# Minibinder mutants against a PAS domain S-box protein

The target is a PAS domain S-box protein from Flavobacteriales.

Target sequence: MMDNAALLYALVQNALDGIITIDDIGTIETINPAGCVLFGYQQEEVIGKNISMLMPSPDRESHDNYLSKYKTTRKPSIIGIGRELTGMRKGGYLFPMKLGVSEVIYSGRTIYAGFIHDLSQQKVEEERYKDYASHLEELVEERTKSLNDTIFALEKAKEKVSISLEKEKELSKLK

Starting binder: SSSRREEMRRIIIFLWAALAYLQYLLQPFGLEDNPEFQEMFEEMEEELEELYEELEEEEEEEEEQ

The predicted pose of the binder on its target:
Amino acid sequence: MMDNAALLYALVQNALDGIITIDDIGTIETINPAGCVLFGYQQEEVIGKNISMLMPSPDRESHDNYLSKYKTTRKPSIIGIGRELTGMRKGGYLFPMKLGVSEVIYSGRTIYAGFIHDLSQQKVEEERYKDYASHLEELVEERTKSLNDTIFALEKAKEKVSISLEKEKELSKLK
Amino acid sequence: SSSRREEMRRIIIFLWAALAYLQYLLQPFGLEDNPEFQEMFEEMEEELEELYEELEEEEEEEEEQ
């Protein structure tokens, strides 16, 4: 029989998502290796500090409303389904991330677990795709204009030939 | 020791976060409320509670010396 504690520990240590826990006033209690890599900190640099060092909030009312909006009777329980937010790496570097939040109640204590997925690479790829699409539209527009100009020139040439042939036809009847 | 106990408490918190993460990963598939997964989660929760209780027993024994 497999030891569930060992499986859970392996999950946290090997997850690609950052996993961070905080208490009810935002004090960071744990951060997994992926979280450390993502934010650019050593574990010792963030434990005991406030979560605001990693996730600057433009609106504190929004954070309070988010947490109070979800209430559950189970633990652990999901109180946020993943929102795009701005994270801040060591040195003040901002990056886009997706945050899921669960409330965990154990032994009368409430903590919150945050699950962080880095969206930086996805956003770069989306920008590249948009740039390619934009360039393609310009190329199509240029080729369409060139084609229309050629068609116009061809129709003008066809008209001149048609007029010339009609005039020759009329002249040959007089002979 | 006091340092060891603090480290163990932190590990237990990590394990609870891992359990929460499993539930979070299952949500997009609609499996969060599946009875078999709920039974598995309850089993894991019992193990985590037992670990916490063992830590508290060690703390009490050391204080009584």

None of these binders has been made or assayed, so every structure and binding effect here is a prediction.

## I13L, W16M, A18F, D33E

On the binder's first helix, Ile13 touches target Thr21, Thr30 and Tyr106, Trp16 touches target Val104 and Tyr106, and Ala18 meets target Leu8. Loop residue Asp33 has no stable contact. This mutant is predicted to bind far less tightly than the starting design, which remains the current lead.

Leu13 loses target Thr21, and Met16 loses Val104. Phe18 reaches target Leu11 and Val12 while binder Tyr21 and Leu22 leave Leu11, suggesting that the new ring crowds them out.

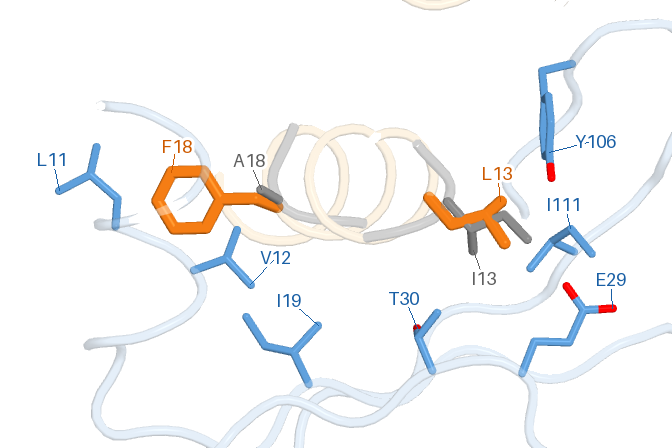
I13L and A18F near target Leu11, Val12, Thr30 and Tyr106, with old side chains gray, new ones orange and target residues blue. Here and below, any dashes link polar atoms that lie close in one sampled model; some don't hold up in repeat predictions, and the text doesn't count them.

## L15N, L22F, Q23M, E45L

Binder Leu15 rests against Ala5, Leu8 and Tyr9 of the target's N-terminal helix, and Leu22 against its Leu11. Gln23 grazes target Ile78, and second-helix Glu45 is free. With these mutations installed, the binder is expected to prove much inferior.

Asn15 holds no lasting contact. Met23 and Leu45 both reach target Pro76, but apparently cannot make up for the lost hydrophobic packing.

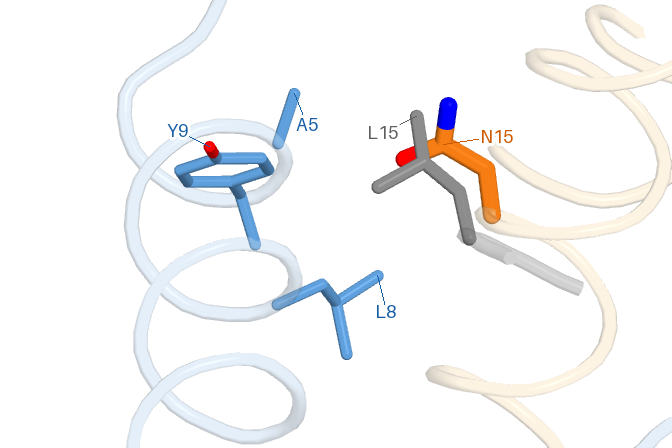
L15N beside target Ala5, Leu8 and Tyr9.

## F14R, A18M, E32H, D33E

Binder Phe14 spans target Val12, Thr30, Ile31 and Asn32, and Ala18 faces target Leu8. The binder's loop residues Glu32 and Asp33 are unengaged. The mutant's modelled grip is looser than before.

Arg14 keeps only target Thr30, and Met18 moves to Val12. Binder Tyr21 again loses target Leu11, hinting that bulk at position 18 disturbs its neighbors.

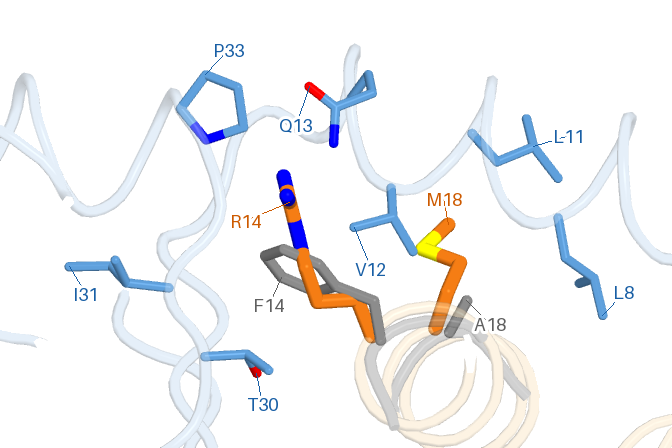
F14R and A18M near target Leu8, Val12 and Thr30.

## R10I, I13F, Q27S, E32R

Binder Arg10 and Ile13 share target Thr30, Gln27 brushes target Ile78 and Ile81, and Glu32 has no partner. With these mutations, the predicted association deteriorates sharply.

No reliable pose emerges. Phe13 may be too large to lie against the target's strands, though the cause is unresolved.

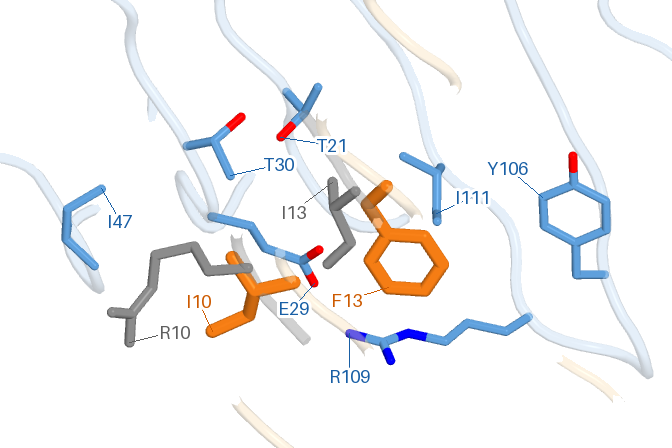
I13F and R10I near target Thr21, Thr30 and Tyr106.

## R10H, A18W, Q23V, E47Q

Binder Arg10 touches target Thr30, Ala18 touches Leu8, and Gln23 skims Ile78. On the second helix, Glu47 hydrogen-bonds to target Asn4. Against the current lead, this mutant loses heavily on predicted affinity.

Its placement is uncertain. Tryptophan at the tight position 18 is a plausible culprit.

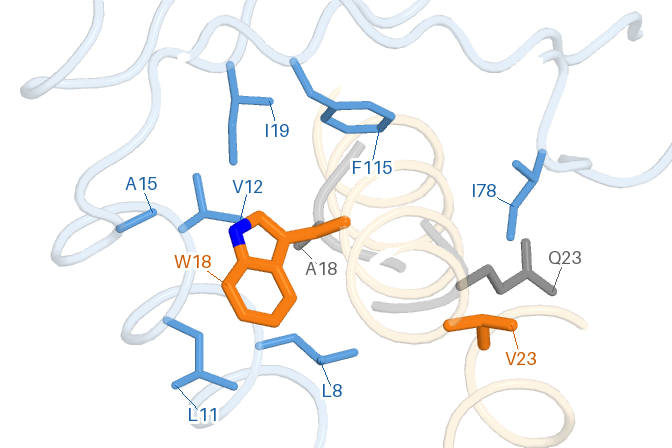
A18W and Q23V near target Leu8, Val12 and Ile78.

## F14E, L19D, Y24L, E45K

Binder Phe14 covers the patch around target Val12 and Thr30, Leu19 grazes target Leu8, and Tyr24 lies on target strand residues Gly100 and Phe115. Glu45 is free. The mutant is predicted to bind less tightly than the current lead.

Leu24 loses target Gly100, and Glu14 loses Ile31 and Asn32. Asp19 puts a charge against target Leu8, a cost that may outweigh Lys45's new hydrogen bond to the target's Tyr106 backbone.

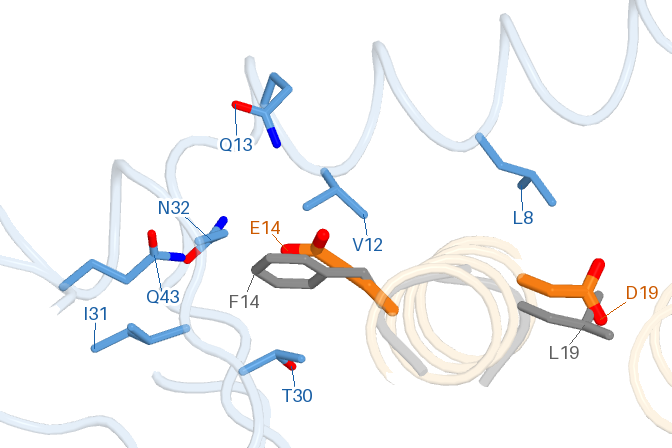
F14E and L19D near target Leu8, Val12 and Thr30.

## R10H, A20H, L22A, E49Q

Binder Arg10 meets target Thr30, and Leu22 meets Leu11. Ala20 sits lightly over target Ser102, Val104 and Phe115, while Glu49 has no partner. With these mutations, the binder is expected to be inferior.

His20 presses on target Ser102 and Phe115, and Gln49 reaches Tyr106. However, Ala22 hardly reaches target Leu11 and binder Leu48 leaves target Leu8, so weaker packing on the target helix may be responsible.

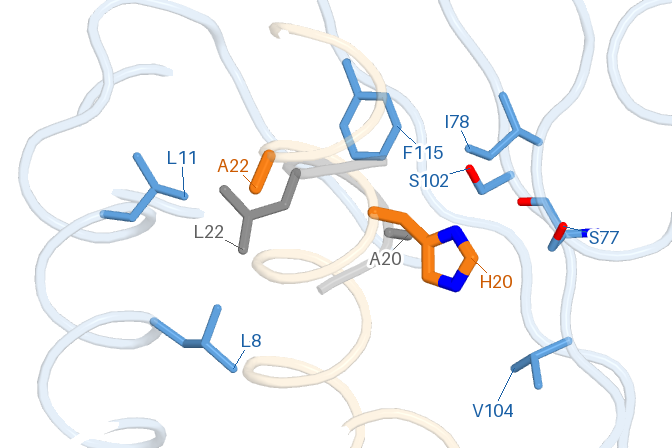
A20H and L22A near target Leu11, Ser102 and Phe115.

## R10V, F14L, Y21D, Y24F

Binder Tyr21 contacts target Leu11, Ala15, Ile19 and Phe115 and hydrogen-bonds to target Asp17. Tyr24 shares Phe115, while Arg10 and Phe14 share target Thr30. The predicted grip is far looser.

The complex cannot be modelled with confidence. Asp21 is the likeliest cause, since it removes a well-connected ring and brings a negative charge toward target Asp17.

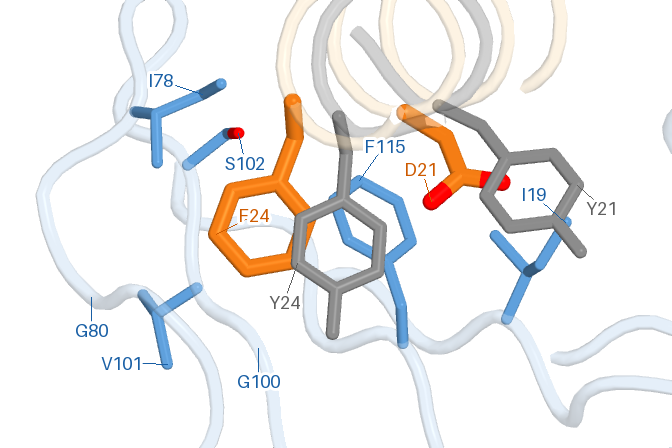
Y21D and Y24F laid onto the earlier design's pose, near target Ile19, Gly100 and Phe115.

## L15F, A17E, E32K, E45A

Binder Leu15 lies on the target helix, and Ala17 lightly touches target strand residues Ile19, Thr21, Ala113 and Phe115. Glu32 and Glu45 are unengaged. The computed association deteriorates greatly.

There is no dependable pose. Glu17 would bury a charge on a mostly nonpolar surface, which may explain this.

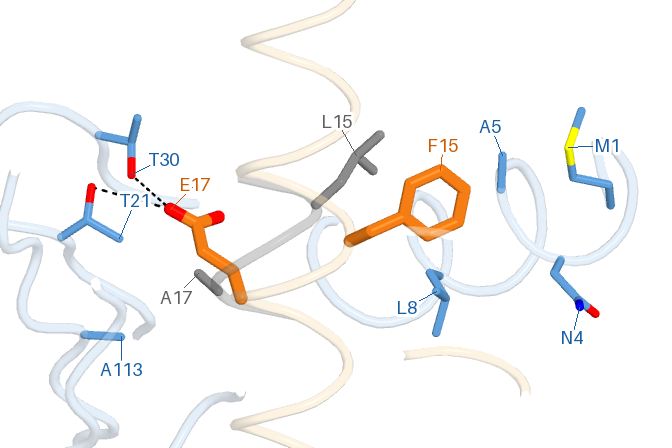
A17E and L15F near target Ala5, Leu8, Thr21 and Ala113.

## A17H, Y24M, Q27W, E47Y

Binder Ala17 and Tyr24 face the target's sheet around Phe115, Gln27 skims target Ile78 and Ile81, and Glu47 bonds to target Asn4. Against the current lead, the mutant loses badly on predicted affinity.

The binder finds no convincing position. His17 may fit poorly, but the Tyr24 ring and Glu47 carboxylate are also gone.

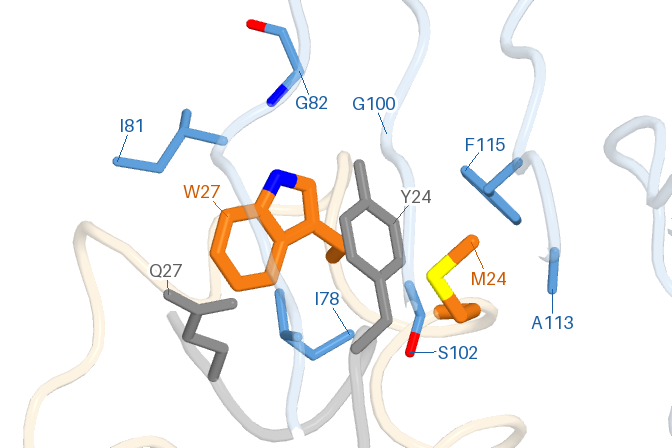
Y24M and Q27W near target Ile78, Ile81, Gly100 and Phe115.

## F14R, P28E, E32D, Y52E

Binder Phe14 covers target Val12 and Thr30, and second-helix Tyr52 touches target Tyr106 and Ser107. Pro28, late in the first helix, and Glu32 have no partners. This mutant is predicted to bind about as tightly as the current lead and is not carried forward.

Glu28 forms a salt bridge with target Lys98, and Glu52 forms one with Arg74. These may offset the reduced packing of Arg14, which keeps target Thr30 and hydrogen-bonds to Gln43.

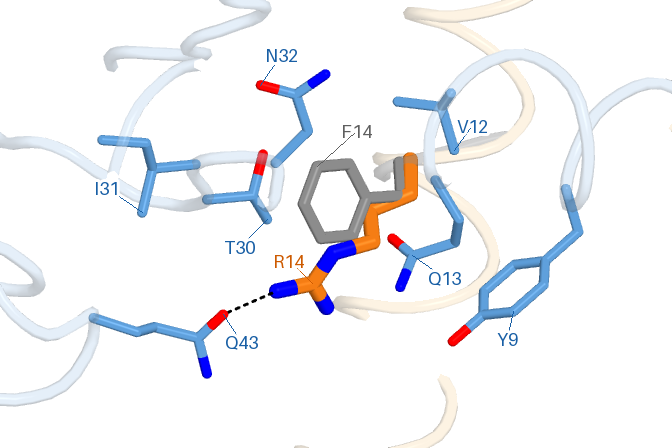
F14R near target Val12, Thr30 and Gln43.

## R10G, F14W, A18V, Q38K

Binder Arg10 and Phe14 meet target Thr30, Ala18 meets Leu8, and second-helix Gln38 is free. With these mutations installed, the binder is expected to prove far inferior.

The pose shifts. Trp14 reaches target Ile19 and Val18 touches Val12, but Gly10 has no contact and binder Leu15 leaves target Leu8 and Tyr9. The added bulk probably displaces the helix.

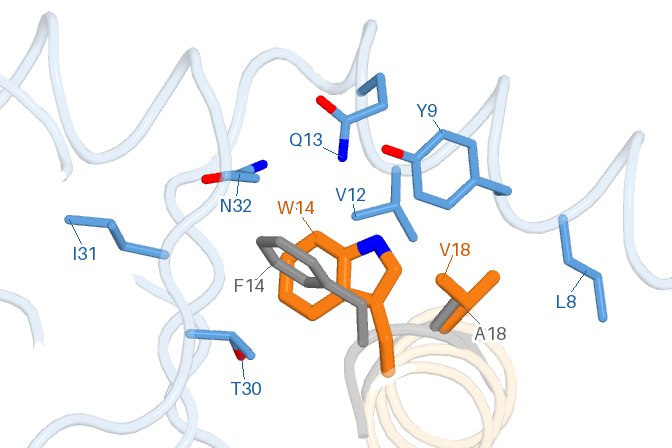
F14W and A18V near target Leu8, Val12 and Thr30.

## R10E, A20T, Y21A, D33P

Binder Tyr21 bridges the target's helix and sheet, Ala20 skims that sheet, Arg10 touches target Thr30, and Asp33 is free. The modelled grip is much looser than before.

No trustworthy pose results. Ala21 adds no charge, so this second loss points toward a need for the tyrosine itself, although neither mutant isolates it.

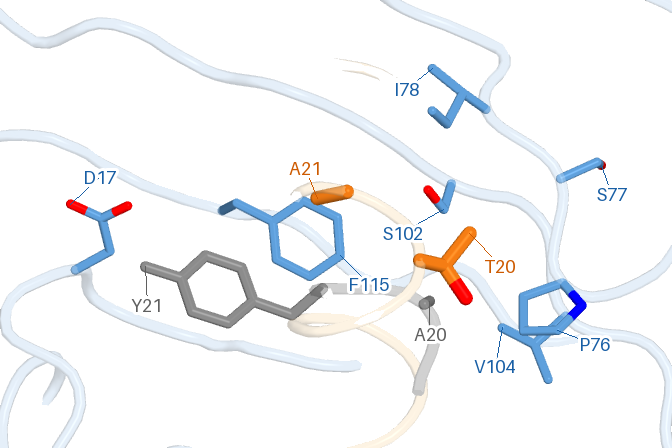
Y21A and A20T laid onto the earlier design's pose, near target Asp17, Ser102 and Phe115.

## L15K, A17I, E32K, M44I

Binder Leu15 and second-helix Met44 share target Leu8, Ala17 grazes the target's sheet, and Glu32 has no partner. The predicted association deteriorates severely.

The binder moves. Lys15 keeps target Ala5 and Leu8 and Ile17 meets Thr21, but Ile44 disengages, and binder Ile13 and Phe14 leave target Thr30. Isoleucine may slightly overfill position 17.

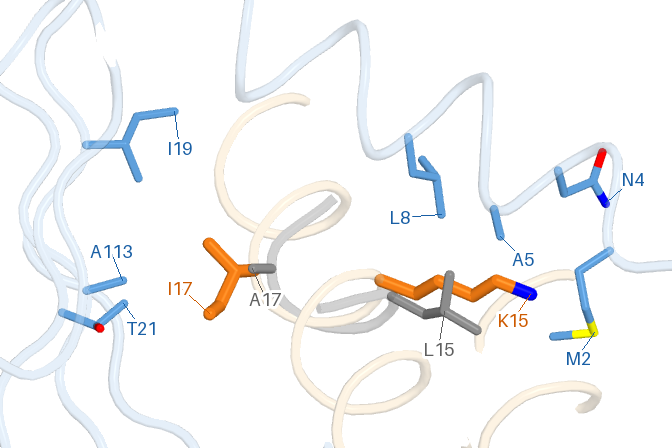
L15K and A17I near target Ala5, Leu8 and Thr21, with the old binder laid onto the new pose.

## L15R, A18G, M44F, L51E

All four binder residues face the target helix: Leu15, Ala18 and Met44 touch its Leu8, and Leu51 grazes its Ala5. The mutant ties on predicted affinity, and the current lead stands.

Arg15 hydrogen-bonds to the target's Ala5 backbone, and Phe44 preserves the methionine's contacts. Gly18 makes only glancing contact, suggesting that this position needs clearance more than packing.

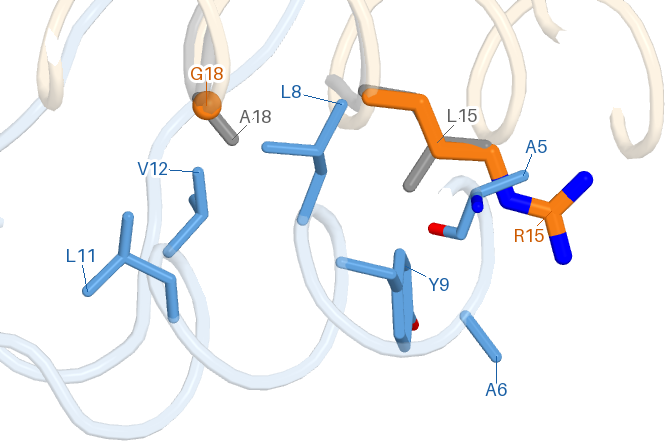
L15R and A18G near target Ala5, Leu8 and Val12.

## I11F, F14L, W16F, Y52E

Binder Ile11 only brushes target Tyr9, Phe14 covers target Val12 and Thr30, and Trp16 and Tyr52 share target Tyr106. This mutant is predicted to bind more tightly and becomes the current lead.

Phe11 now rests on target Tyr9. The smaller Leu14 keeps target Val12 and Thr30, and Phe16 keeps Val104 and Tyr106. Glu52 hydrogen-bonds to target Ser107, including its backbone, while binder Arg9 and Ile12 settle onto Tyr106. The wider contact plausibly outweighs a new repulsion between binder Glu6 and target Glu29.

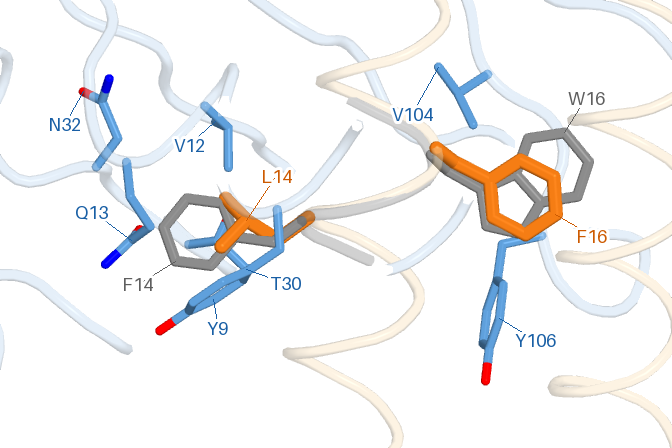
F14L and W16F near target Val12, Thr30, Val104 and Tyr106.

## L15S, A17V, A18G, P28E

In the new lead, binder Leu15 and Ala18 lie on the target helix, Ala17 skims the sheet, and Pro28 is unengaged. With these mutations installed, the binder is expected to be superior, and it becomes the current lead.

Ser15 hydrogen-bonds to the target's Ala5 backbone, Val17 fits against target Val12 and Thr21, and Glu28 again pairs with target Lys98. Ser15 and Gly18 may let the helices sit closer, since binder Phe11 now reaches target Ala5 and Ala6. Two like-charge pairings also disappear: binder Glu6 with target Glu29, and binder Arg9 with target Arg109. No single mutation can claim the gain.

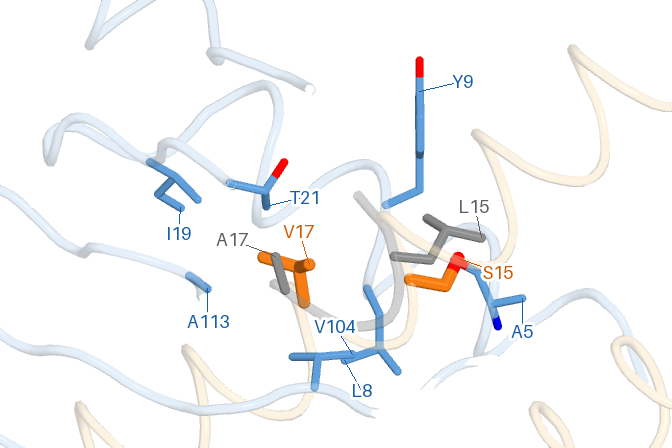
A17V and L15S near target Ala5, Leu8 and Thr21.

## G18V, A20M, L22W, Y24L

Binder Gly18 and Leu22 face target Leu11, while Ala20 and Tyr24 face the sheet at target Phe115. The predicted grip is far looser, so the current lead stays.

The pose is unreliable. Three enlarged side chains probably crowd the interface, and the Tyr24 ring is lost as well.

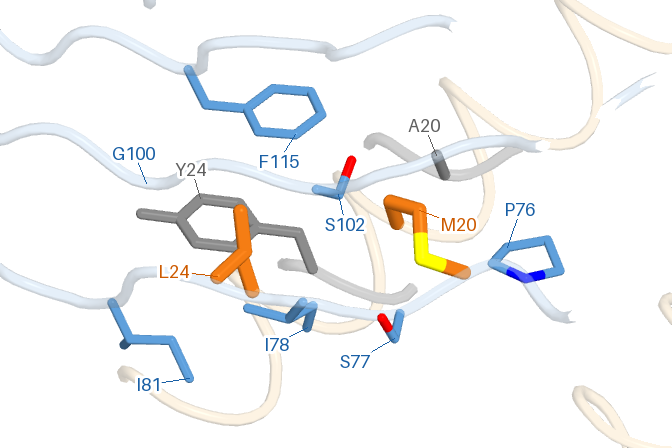
Y24L and A20M near target Gly100, Ser102 and Phe115.

## The resulting design

The best design carries I11F, F14L, L15S, W16F, A17V, A18G, P28E and Y52E. It is predicted to bind better than the start, with a confidently modelled interface.

Final binder: SSSRREEMRRFIILSFVGLAYLQYLLQEFGLEDNPEFQEMFEEMEEELEELEEELEEEEEEEEEQ

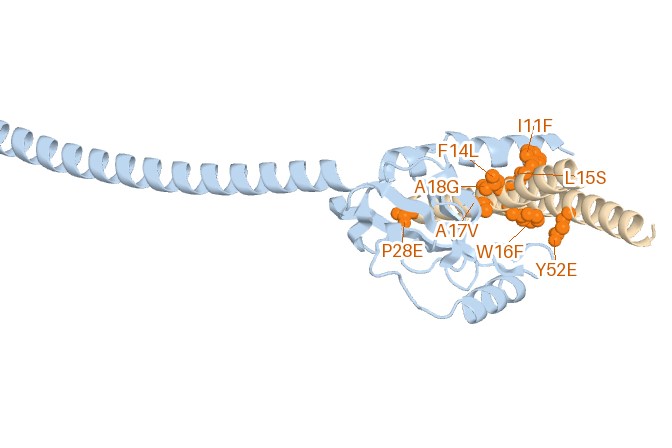
The whole final complex, with the target pale blue, the binder pale orange and side chains that differ from the start as orange spheres.

## What the predictions favor

The predictions favor a binder whose first helix fits closely between the target's N-terminal helix and its sheet. Because mutations came in groups, each preference is an inference.

Binder Tyr21 appears to be the anchor, combining ring packing with a hydrogen bond to target Asp17. Keep it, along with Tyr24 on target Gly100 and Phe115, Leu22 on Leu11, and Ile13 near Tyr106. Phenylalanine suits position 11 against target Tyr9 and position 16 against Val104 and Tyr106, while leucine suffices at 14.

The center favors small residues: Val17, Gly18 and Ala20. At 15, both serine and arginine bond to the target's Ala5 backbone, though each appears only alongside Gly18. At the edges, acidic residues find partners: Glu28 with target Lys98, Glu47 with Asn4, and Glu52 with Ser107.

Avoid anything larger than alanine at 18 or 20, and charge or anything larger than valine at 17. Every mutant replacing Arg10 also loses predicted affinity, though its contacts do not explain why. Extra bulk often adds a local contact while costing better ones elsewhere.